The target is an anti-sigma factor antagonist from Leptospiraceae, possibly one domain of a larger protein. Its site is a set of helices and adjoining loops, where a partly hydrophobic surface is bordered by charged side chains. The binder is an antibody Fv. All structures and binding outcomes here come from computation, and none is measured.

Target sequence: MAEAQIKIEEKITGKKAVLQLTGELDAKTTPELKARLDAVVASGADALLIDMARLTYISSAGCGALNATLKALKDKGGKLILSSLTKEVRDTMDLMFFTKRVAVYNNLAEGEKNL

Starting binder: VH: EVKLEESGGGLVQPGGSMKLSCAASGFKRRFREMDWVRQSPEKGLEWVAEIRLTPNKSAIHYAESVKGRFTVSRDDSKSSVYLQMNSLRAEDTGIYYCSGDPTSYWGQGTLVTVSA VL: QVVLTQSPGIMSASPGEKVTITCSASSSSYAHYWFQQKPGTSPKLWIYSADERASGVPARFRGSGSGTSYSLTISRMEAEDAATYYCQQISKYSNTFGGGTKLEIK

Predicted structure:
């Protein structure tokens, strides 16, 4: 049995951060993303873009971690935006009502323009 | 519409085996992850295991209390997930639910009683 | 393993009263949920992400909290709210439920 994996590439420029996700977010991989998100927020970033072009799956645990980060950013006057949702990931986020709470862009470039 | 139905529970002696089934209508695109959760008066709700479908593979994880004794499997042609329980103990007694993530629909549960 | 302690274990409330149920975690979590369960039925997702109501949950329910301290509040108790409520957390190494709070109507 292959275990789910997540790869996180990040770039922080001033108070803006961009994370690009590859793989799957489930109960076993979400902790790695959450730790990275917490560190980015603690570093003083107030605008965060998460690109999901290569994210093929997200569970409710993954959505929960994103929502916790959204709240942390909003509490400091910042924002969280997403780009490049795959159909599977968008369907899950719609069911969890997450897409109603964040701006979503078609691709990384559009997301960066609005960050 | 999503519906989950557990079956296969019953009375079993300690050390015995039992196989539970979870049949799902609408399992396709809405259920990429299925969990087994059990409930007893003594311990309340307790996560047991998960199975998640990827295009090529399944990811399966177990609670420490059941590792080595329980096995999850699937049959996509029947839209079903199974929990094979071996070396059963009295503390495994409870109502076993399957639950689909992210919809958070739970089946009605099937009772497993492990008693001499 | 993260231990969730719910308080109180049992409580009663009259219609219209404000109800607060607490869930204390032994260490911080990154995902927190509440479930409602009535006798003879399976648990239902009630609150996810600590403070988001699941579909169909009345607005009188509010989840709150972060870190190690979480609560579920009913602004005005209704008879239909009598049930057992469970919290759940997911953290880096643990997926656990609280022991439950049985809420009864007076």
């Amino acid at each position: 049995m292959a275990e789910a994996q997540i790869k996180i590439e990040e770039k922080i420029t001033g108070k803006k951060a961009v994370l690009q996700l590859t793989g799957e977010l489930d109960a076993k991989t979400t902790p790695e993303l959450k730790a990275r998100l917490d560190a980015v927020v603690a570093s003083g970033a107030d605008a965060l873009l998460i690109d999901m072009a290569r994210l093929t799956y997200i569970s409710s645990a993954g959505c929960g971690a994103l929502n916790a980060t959204l709240k942390a950013l909003k509490d400091k006057g910042g924002k969280l935006i997403l780009s490049s949702l795959t159909k599977e990931v968008r369907d899950t986020m719609d069911l969890m009502f997450f897409t109603k709470r964040v701006a979503v862009y078609n691709n990384l470039a559009e997301g960066e323009k609005n960050l | 519409e999503v519906k989950l139905e557990e079956s296969g529970g019953g009375l079993v002696q300690p050390g015995g085996s039992m196989k539970l089934s979870c049949a799902a209508s609408g399992f396709k695109r809405r259920f990429r992850e299925m969990d087994w959760v059990r409930q007893s008066p003594e311990k309340g709700l307790e996560w047991v295991a998960e199975i998640r479908l990827t295009p090529n593979k399944s990811a399966i994880h177990y609670a420490e209390s059941v590792k080595g004794r329980f096995t999850v499997s699937r049959d996509d042609s029947k839209s079903s997930v199974y929990l094979q329980m071996n070396s059963l103990r009295a503390e495994d007694t409870g109502i076993y639910y399957c639950s689909g993530d992210p919809t958070s629909y739970w089946g009605q549960g099937t009772l497993v009683t492990v008693s001499a | 393993q993260v231990v969730l302690t719910q308080s109180p274990g049992i409580m009663s409330a009259s219609p219209g009263e404000k109800v607060t149920i607490t869930c204390s975690a032994s260490s911080s979590s990154y995902a927190h949920y509440w479930f409602q369960q009535k006798p003879g039925t399976s648990p239902k997702l009630w609150i996810y992400s600590a403070d988001e109501r699941a579909s169909g949950v009345p607005a009188r329910f509010r989840g709150s909290g972060s870190g190690t301290s979480y609560s579920l509040t009913i602004s005005r108790m209704e008879a239909e709210d009598a049930a057992t409520y469970y919290c759940q957390q997911i953290s880096k190494y643990s997926n656990t439920f609280g022991g439950g709070t049985k809420l009864e109507i007076k």

Numbering runs sequentially along each chain and follows no antibody scheme. Binder residues are marked heavy or light, and unmarked residues belong to the target. Each variant is built on the running best and compared with it.

The first variant is heavy R52H + A59P, both in CDR-H2. Heavy Arg52 forms salt bridges with Glu24 and Asp26 and rests against Tyr57, while heavy Ala59 grazes Ala2. Predicted binding drops, and the starting design stays. No reliable pose emerges. Histidine is shorter than arginine and mostly neutral, so it may serve the acidic pair poorly, though proline could also distort the loop.

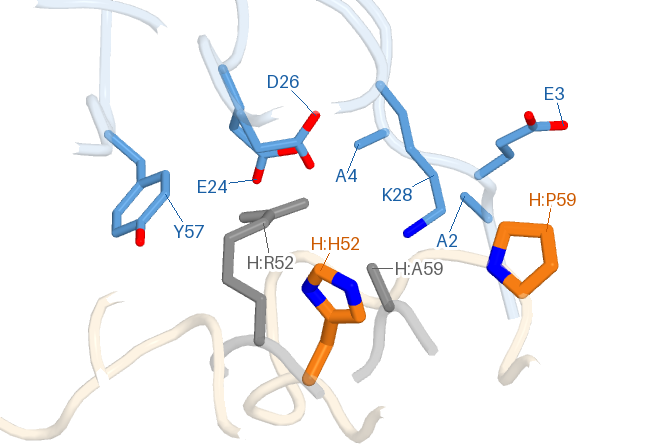
Heavy R52H + A59P near Ala2, Glu24, Asp26 and Tyr57, with old side chains gray, new ones orange and target residues blue. Only one of the repeated predictions is pictured each time, with dashes for its possible hydrogen bonds; the description keeps to bonds found in a majority of the models.

Heavy R52N + S58Y replaces the same arginine and a serine that brushes Met1 and Ala2. Modeling suggests that the binder loses affinity. Its placement is again uncertain. Asparagine cannot form salt bridges, a plausible cause that cannot be separated from the added bulk of tyrosine.

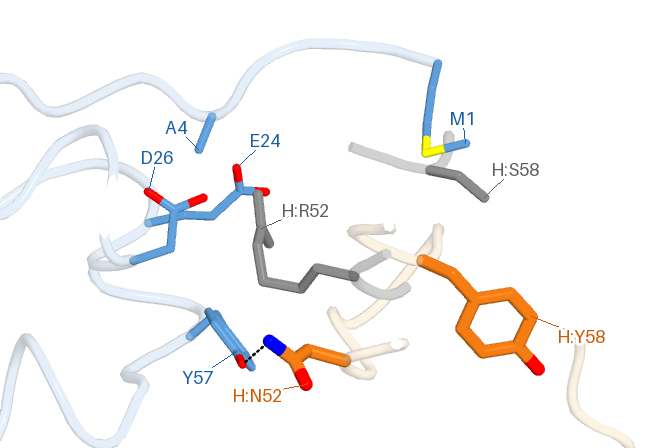
Heavy R52N + S58Y near Met1, Glu24, Asp26 and Tyr57.

Heavy R52K + light S55G shortens that basic side chain and changes a CDR-L2 serine with no lasting contact. With these changes, the complex is expected to be less stable. No dependable pose results even though the charge is kept, so arginine's reach and flat guanidinium group may matter too.

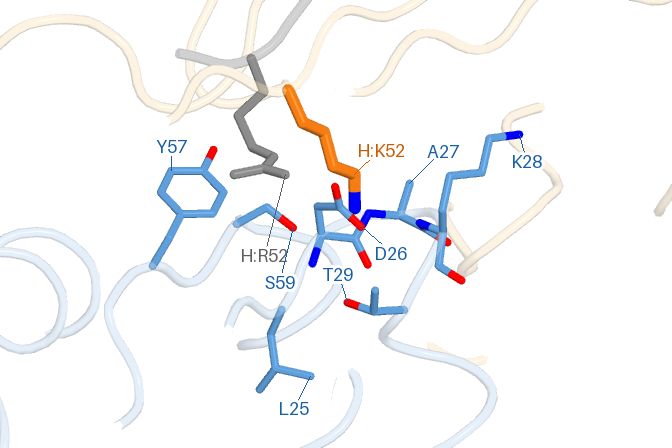
Heavy R52K, overlaid on the earlier design's pose, near Asp26, Tyr57 and Ser59.

Heavy R32K + D101Q changes a CDR-H1 arginine that touches Tyr57 and pairs with Glu88, and a CDR-H3 aspartate that hydrogen-bonds to Ser60. Predicted affinity rises, and this becomes the running best. Heavy Lys32 pairs with both Glu88 and Asp91, while heavy Gln101 makes no persistent contact. Heavy Thr103 gains Leu95 and light Tyr93 gains Lys28. Better charge pairing could explain the gain, as could removing a negative charge near an acidic helix.

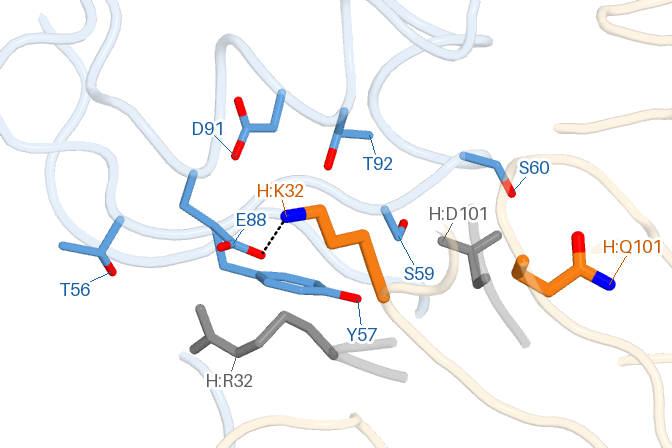
Heavy R32K + D101Q near Tyr57, Ser60, Glu88 and Asp91.

In heavy R30H + light S91N, the old arginine has no regular partner and the serine only skims Ala27. The variant is classed as affinity-neutral in the prediction and is not kept. Both new residues make marginal contacts, with Leu95 and Ala27 respectively, and light Lys92 gains a backbone hydrogen bond to Ala27. These positions seem peripheral.

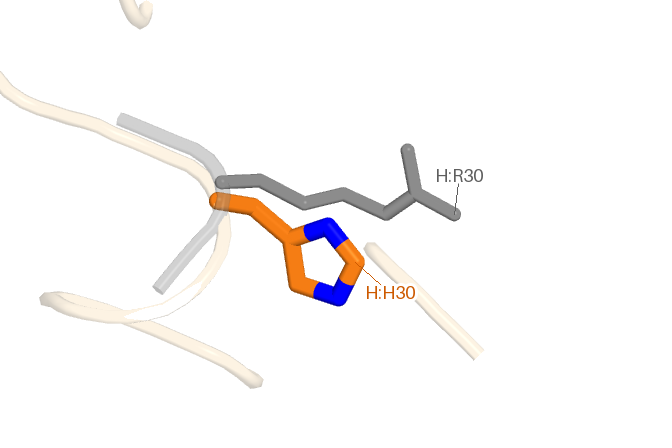
Heavy R30H, with no target residue close enough to be drawn.

Heavy E33W + light Y33F + light Y48V removes hydrogen bonds from heavy Glu33 to Tyr57 and from light Tyr33 to Ser60, and shrinks a framework tyrosine lying on Met96. Computed binding stays about level, so the running best is unchanged. Heavy Trp33 covers Ser59, Ser60 and Thr92, light Phe33 meets Met96, and light Val48 touches Met96 and Phe97. New packing may offset the lost polar bonds.

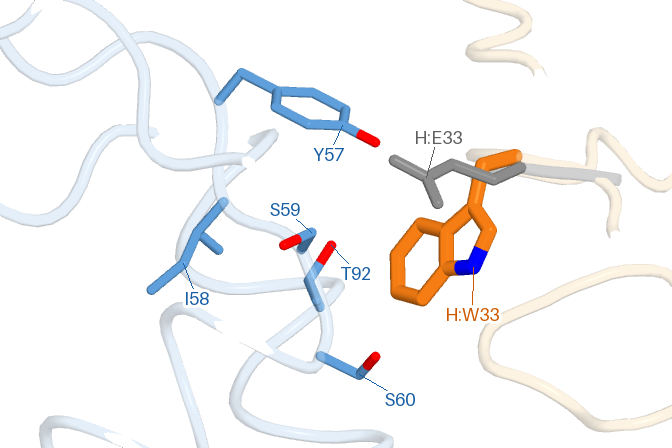
Heavy E33W near Tyr57, Ser59, Ser60 and Thr92.

Heavy S58G + heavy P102E + light Y30F changes a serine now free of the target, a CDR-H3 proline on Leu95 and Met96, and a CDR-L1 tyrosine on Pro31 and Lys34. Modeling suggests a large loss of affinity. The binder finds no convincing pose. Putting a carboxylate against hydrophobic side chains is a likely cost, though the missing tyrosine hydroxyl may contribute.

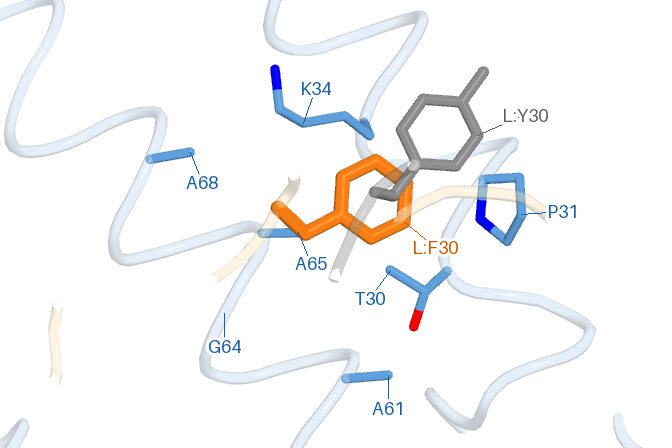
Light Y30F near Thr30, Pro31, Lys34 and Ala61.

Heavy K57N + light A31E + light I90L alters a lysine with no stable contact, an alanine against Ala61, and a CDR-L3 isoleucine just reaching Ala27 and Ala61. The complex is predicted to be more stable, and all three changes are carried forward. Light Glu31 lies against Gly64, while heavy Asn57 and light Leu90 make only glancing contacts. Light Ser49 gains a backbone hydrogen bond to Lys71, and light Tyr93 leaves Lys28. These small shifts do not clearly explain the gain.

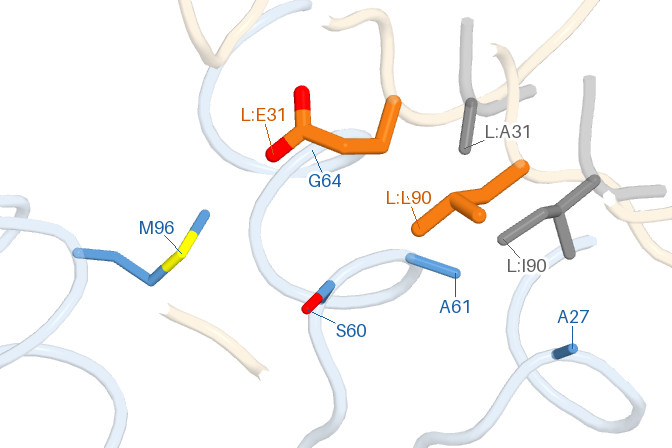
Light A31E + I90L near Ala27, Ser60, Ala61 and Gly64.

Heavy R30P + R52M replaces an arginine that brushes Leu95 and the one bridging Glu24 and Asp26. Predicted affinity falls sharply. No reliable pose is found. Methionine offers length without charge, and proline may strain CDR-H1 where histidine appears tolerated.

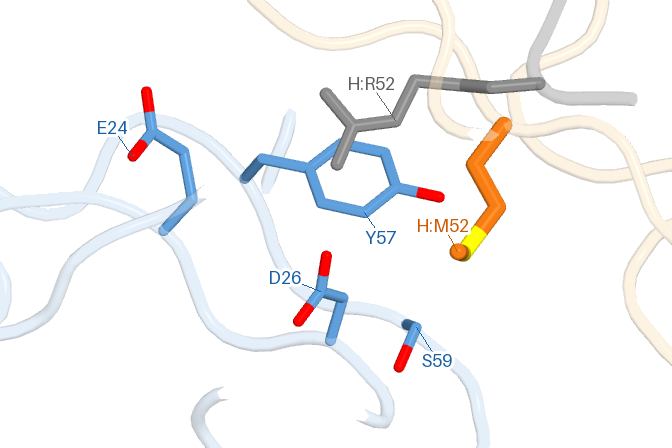
Heavy R52M near Glu24, Asp26, Tyr57 and Ser59.

Heavy R52Y + light Y30V changes that bridging arginine along with the tyrosine that now spans Thr30, Pro31, Lys34 and Ala61 and shares a backbone hydrogen bond with Ala65. The prediction classes this variant as strongly affinity-reducing. Its pose is unresolved, possibly because it gives up both a charged anchor and a broad aromatic contact.

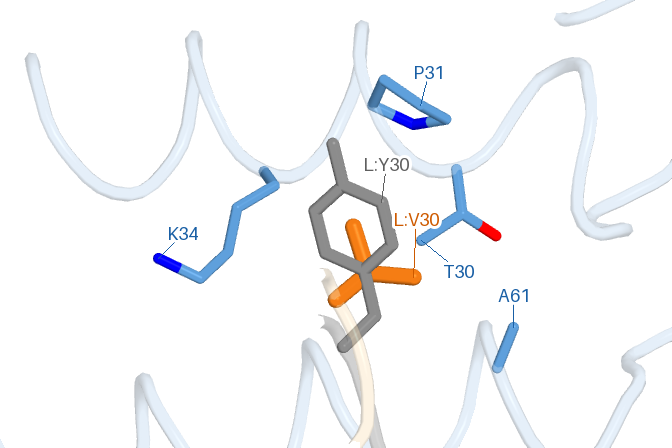
Light Y30V near Thr30, Pro31, Lys34 and Ala61.

Light Y30Q + Y48N + L90W replaces the same tyrosine, the framework tyrosine now on Phe97, and the leucine grazing Ser60 and Ala61. Modeled binding drops steeply. The binder has no trustworthy placement. Amides probably cover these surfaces less well than rings, and tryptophan may crowd the nearby helix.

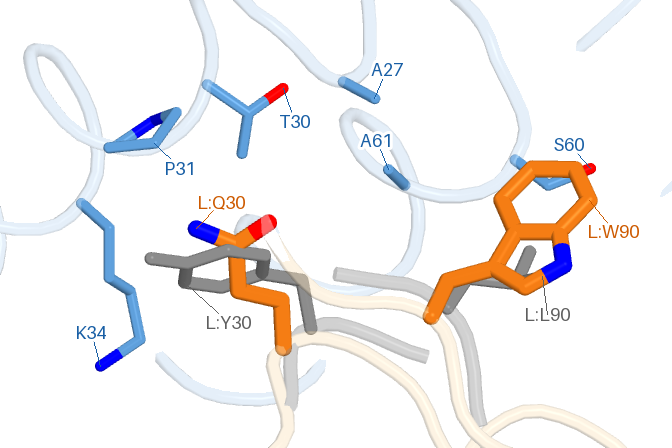
Light Y30Q + L90W, overlaid on the earlier design's pose, near Thr30, Pro31, Lys34, Ser60 and Ala61.

Heavy P102F + light S91T changes the proline on Leu95 and Met96 and a serine with no lasting contact. Modeling suggests a large gain in affinity, making this the running best. Heavy Phe102 packs against Ser60 and Met96, and its backbone hydrogen-bonds to Ser60. Heavy Arg29 reaches Asp91 and forms a salt bridge with Asp94, while heavy Lys32 loses its bridge to Asp91. Since light Thr91 stays off the target, phenylalanine is the likelier cause, although it is not tested alone. It supplies a hydrophobic ring and a backbone NH that proline lacks.

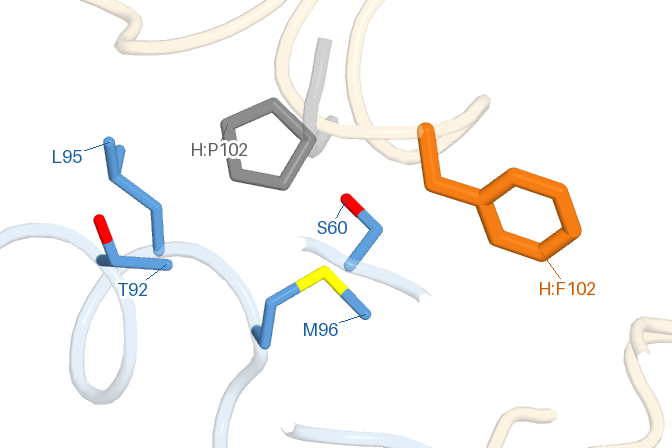
Heavy P102F near Ser60, Thr92, Leu95 and Met96.

Heavy R30P + N56R changes residues that only brush Leu95 and Met1, respectively. The complex is expected to be much less stable. No credible pose emerges. Such faint original contacts do not explain the loss, so altered loop shape is a possibility.

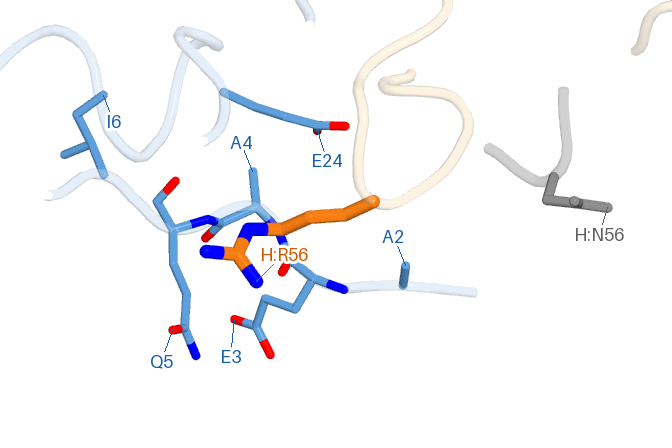
Heavy N56R, overlaid on the earlier design's pose, near Ala2, Glu3, Ala4 and Glu24.

Heavy N56R + S104Q pairs that asparagine change with one at a CDR-H3 serine resting on Phe97. Computed affinity falls markedly. Heavy Arg56 finds no steady partner, and heavy Gln104 hydrogen-bonds to the Leu95 backbone. Meanwhile heavy Arg29 loses packing on Asp94, heavy Phe31 leaves Leu95, and heavy Glu33 loses its bond to Tyr57. The longer side chains may unsettle CDR-H1.

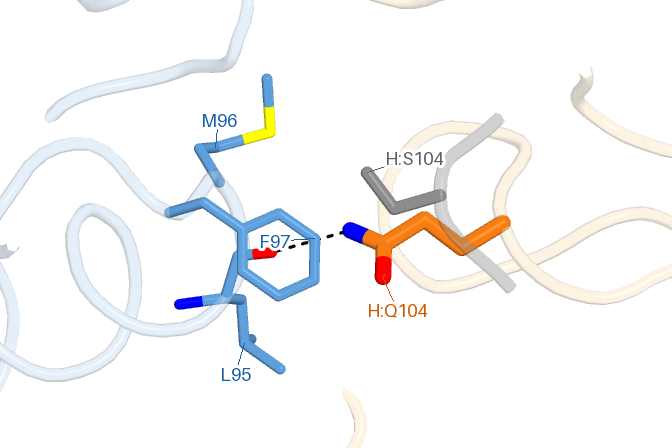
Heavy S104Q near Leu95, Met96 and Phe97.

Heavy L53D + S104Q changes the same serine and a CDR-H2 leucine that makes no consistent target contact. The predicted class is strongly affinity-reducing. Heavy Asp53 stays unpaired, heavy Gln104 bonds to the Leu95 backbone while touching Phe97, and the pose shifts. Heavy Phe31 and heavy Glu33 lose the same contacts as in the previous variant, which points to the shared glutamine without proving it responsible.

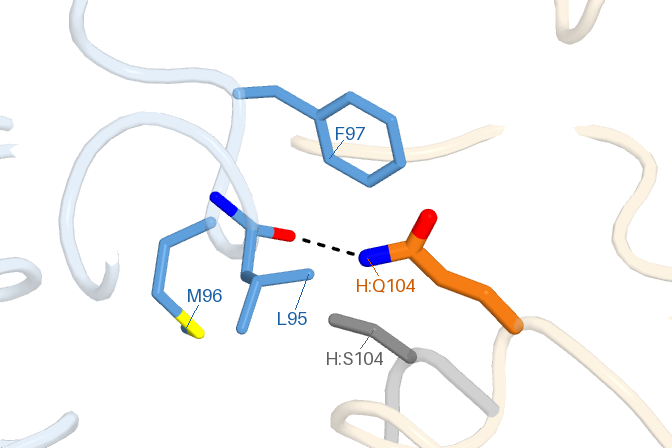
Heavy S104Q beside Leu95, Met96 and Phe97.

Heavy R52M + heavy N56R + light Y93F changes the arginine now on Glu24 and Tyr57, the asparagine near Met1, and a CDR-L3 tyrosine on Ala27. Predicted binding drops sharply. Heavy Met52 touches Ser59, heavy Arg56 takes over the Glu24 salt bridge, and light Phe93 keeps Ala27. Several CDR-H1 contacts rearrange, including the loss of heavy Phe31 on Leu95. Supplying the charge from another position apparently does not preserve the fit.

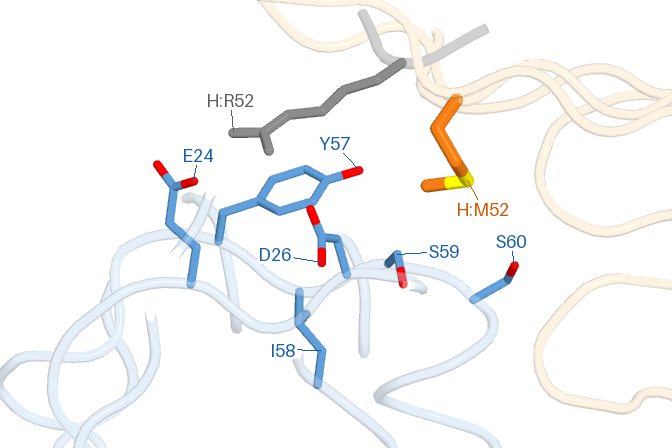
Heavy R52M near Glu24, Asp26, Tyr57 and Ser59.

The best design overall carries heavy R32K + K57N + D101Q + P102F and light A31E + I90L + S91T. It is predicted to bind far better than the start, with a confidently modeled interface.

Final binder: VH: EVKLEESGGGLVQPGGSMKLSCAASGFKRRFKEMDWVRQSPEKGLEWVAEIRLTPNNSAIHYAESVKGRFTVSRDDSKSSVYLQMNSLRAEDTGIYYCSGQFTSYWGQGTLVTVSA VL: QVVLTQSPGIMSASPGEKVTITCSASSSSYEHYWFQQKPGTSPKLWIYSADERASGVPARFRGSGSGTSYSLTISRMEAEDAATYYCQQLTKYSNTFGGGTKLEIK

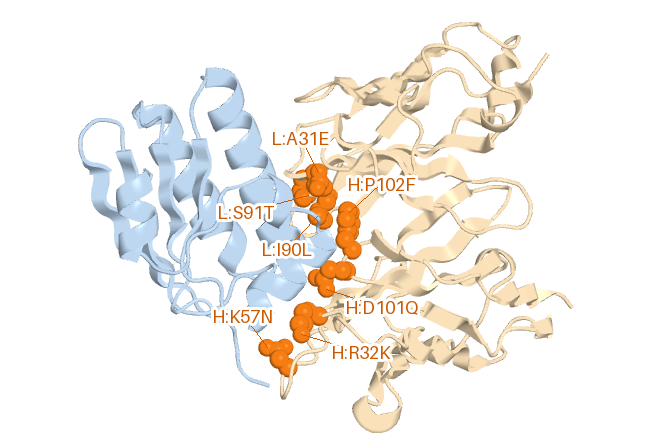
The final complex, with the target pale blue, the binder pale orange and side chains that differ from the start as orange spheres.

The predictions favor hydrophobic cover over Leu95, Met96 and Phe97, provided by heavy Phe31, heavy Phe102 and light Tyr48, with small heavy Ser104 alongside. Ser60 is met by hydrogen bonds from heavy Glu33, heavy Gln101 and the heavy Phe102 backbone. The acidic edges suit basic residues: heavy Arg52 at Glu24, heavy Lys32 at Glu88, and heavy Arg29 at Asp91 and Asp94. On the light side, Tyr30 of that chain spreads across the target's Thr30, Lys34, Gly64 and Ala65, while light Glu31, light Ser49 and light Asp51 supply polar partners for Asn67 and Lys71.

The predictions disfavor replacing heavy Arg52, even with lysine, or light Tyr30, even with phenylalanine. They also weigh against proline at heavy 30, arginine at heavy 56, glutamate at heavy 102 and glutamine at heavy 104. Every change is made in combination with others, so the patterns that recur across variants deserve the most weight.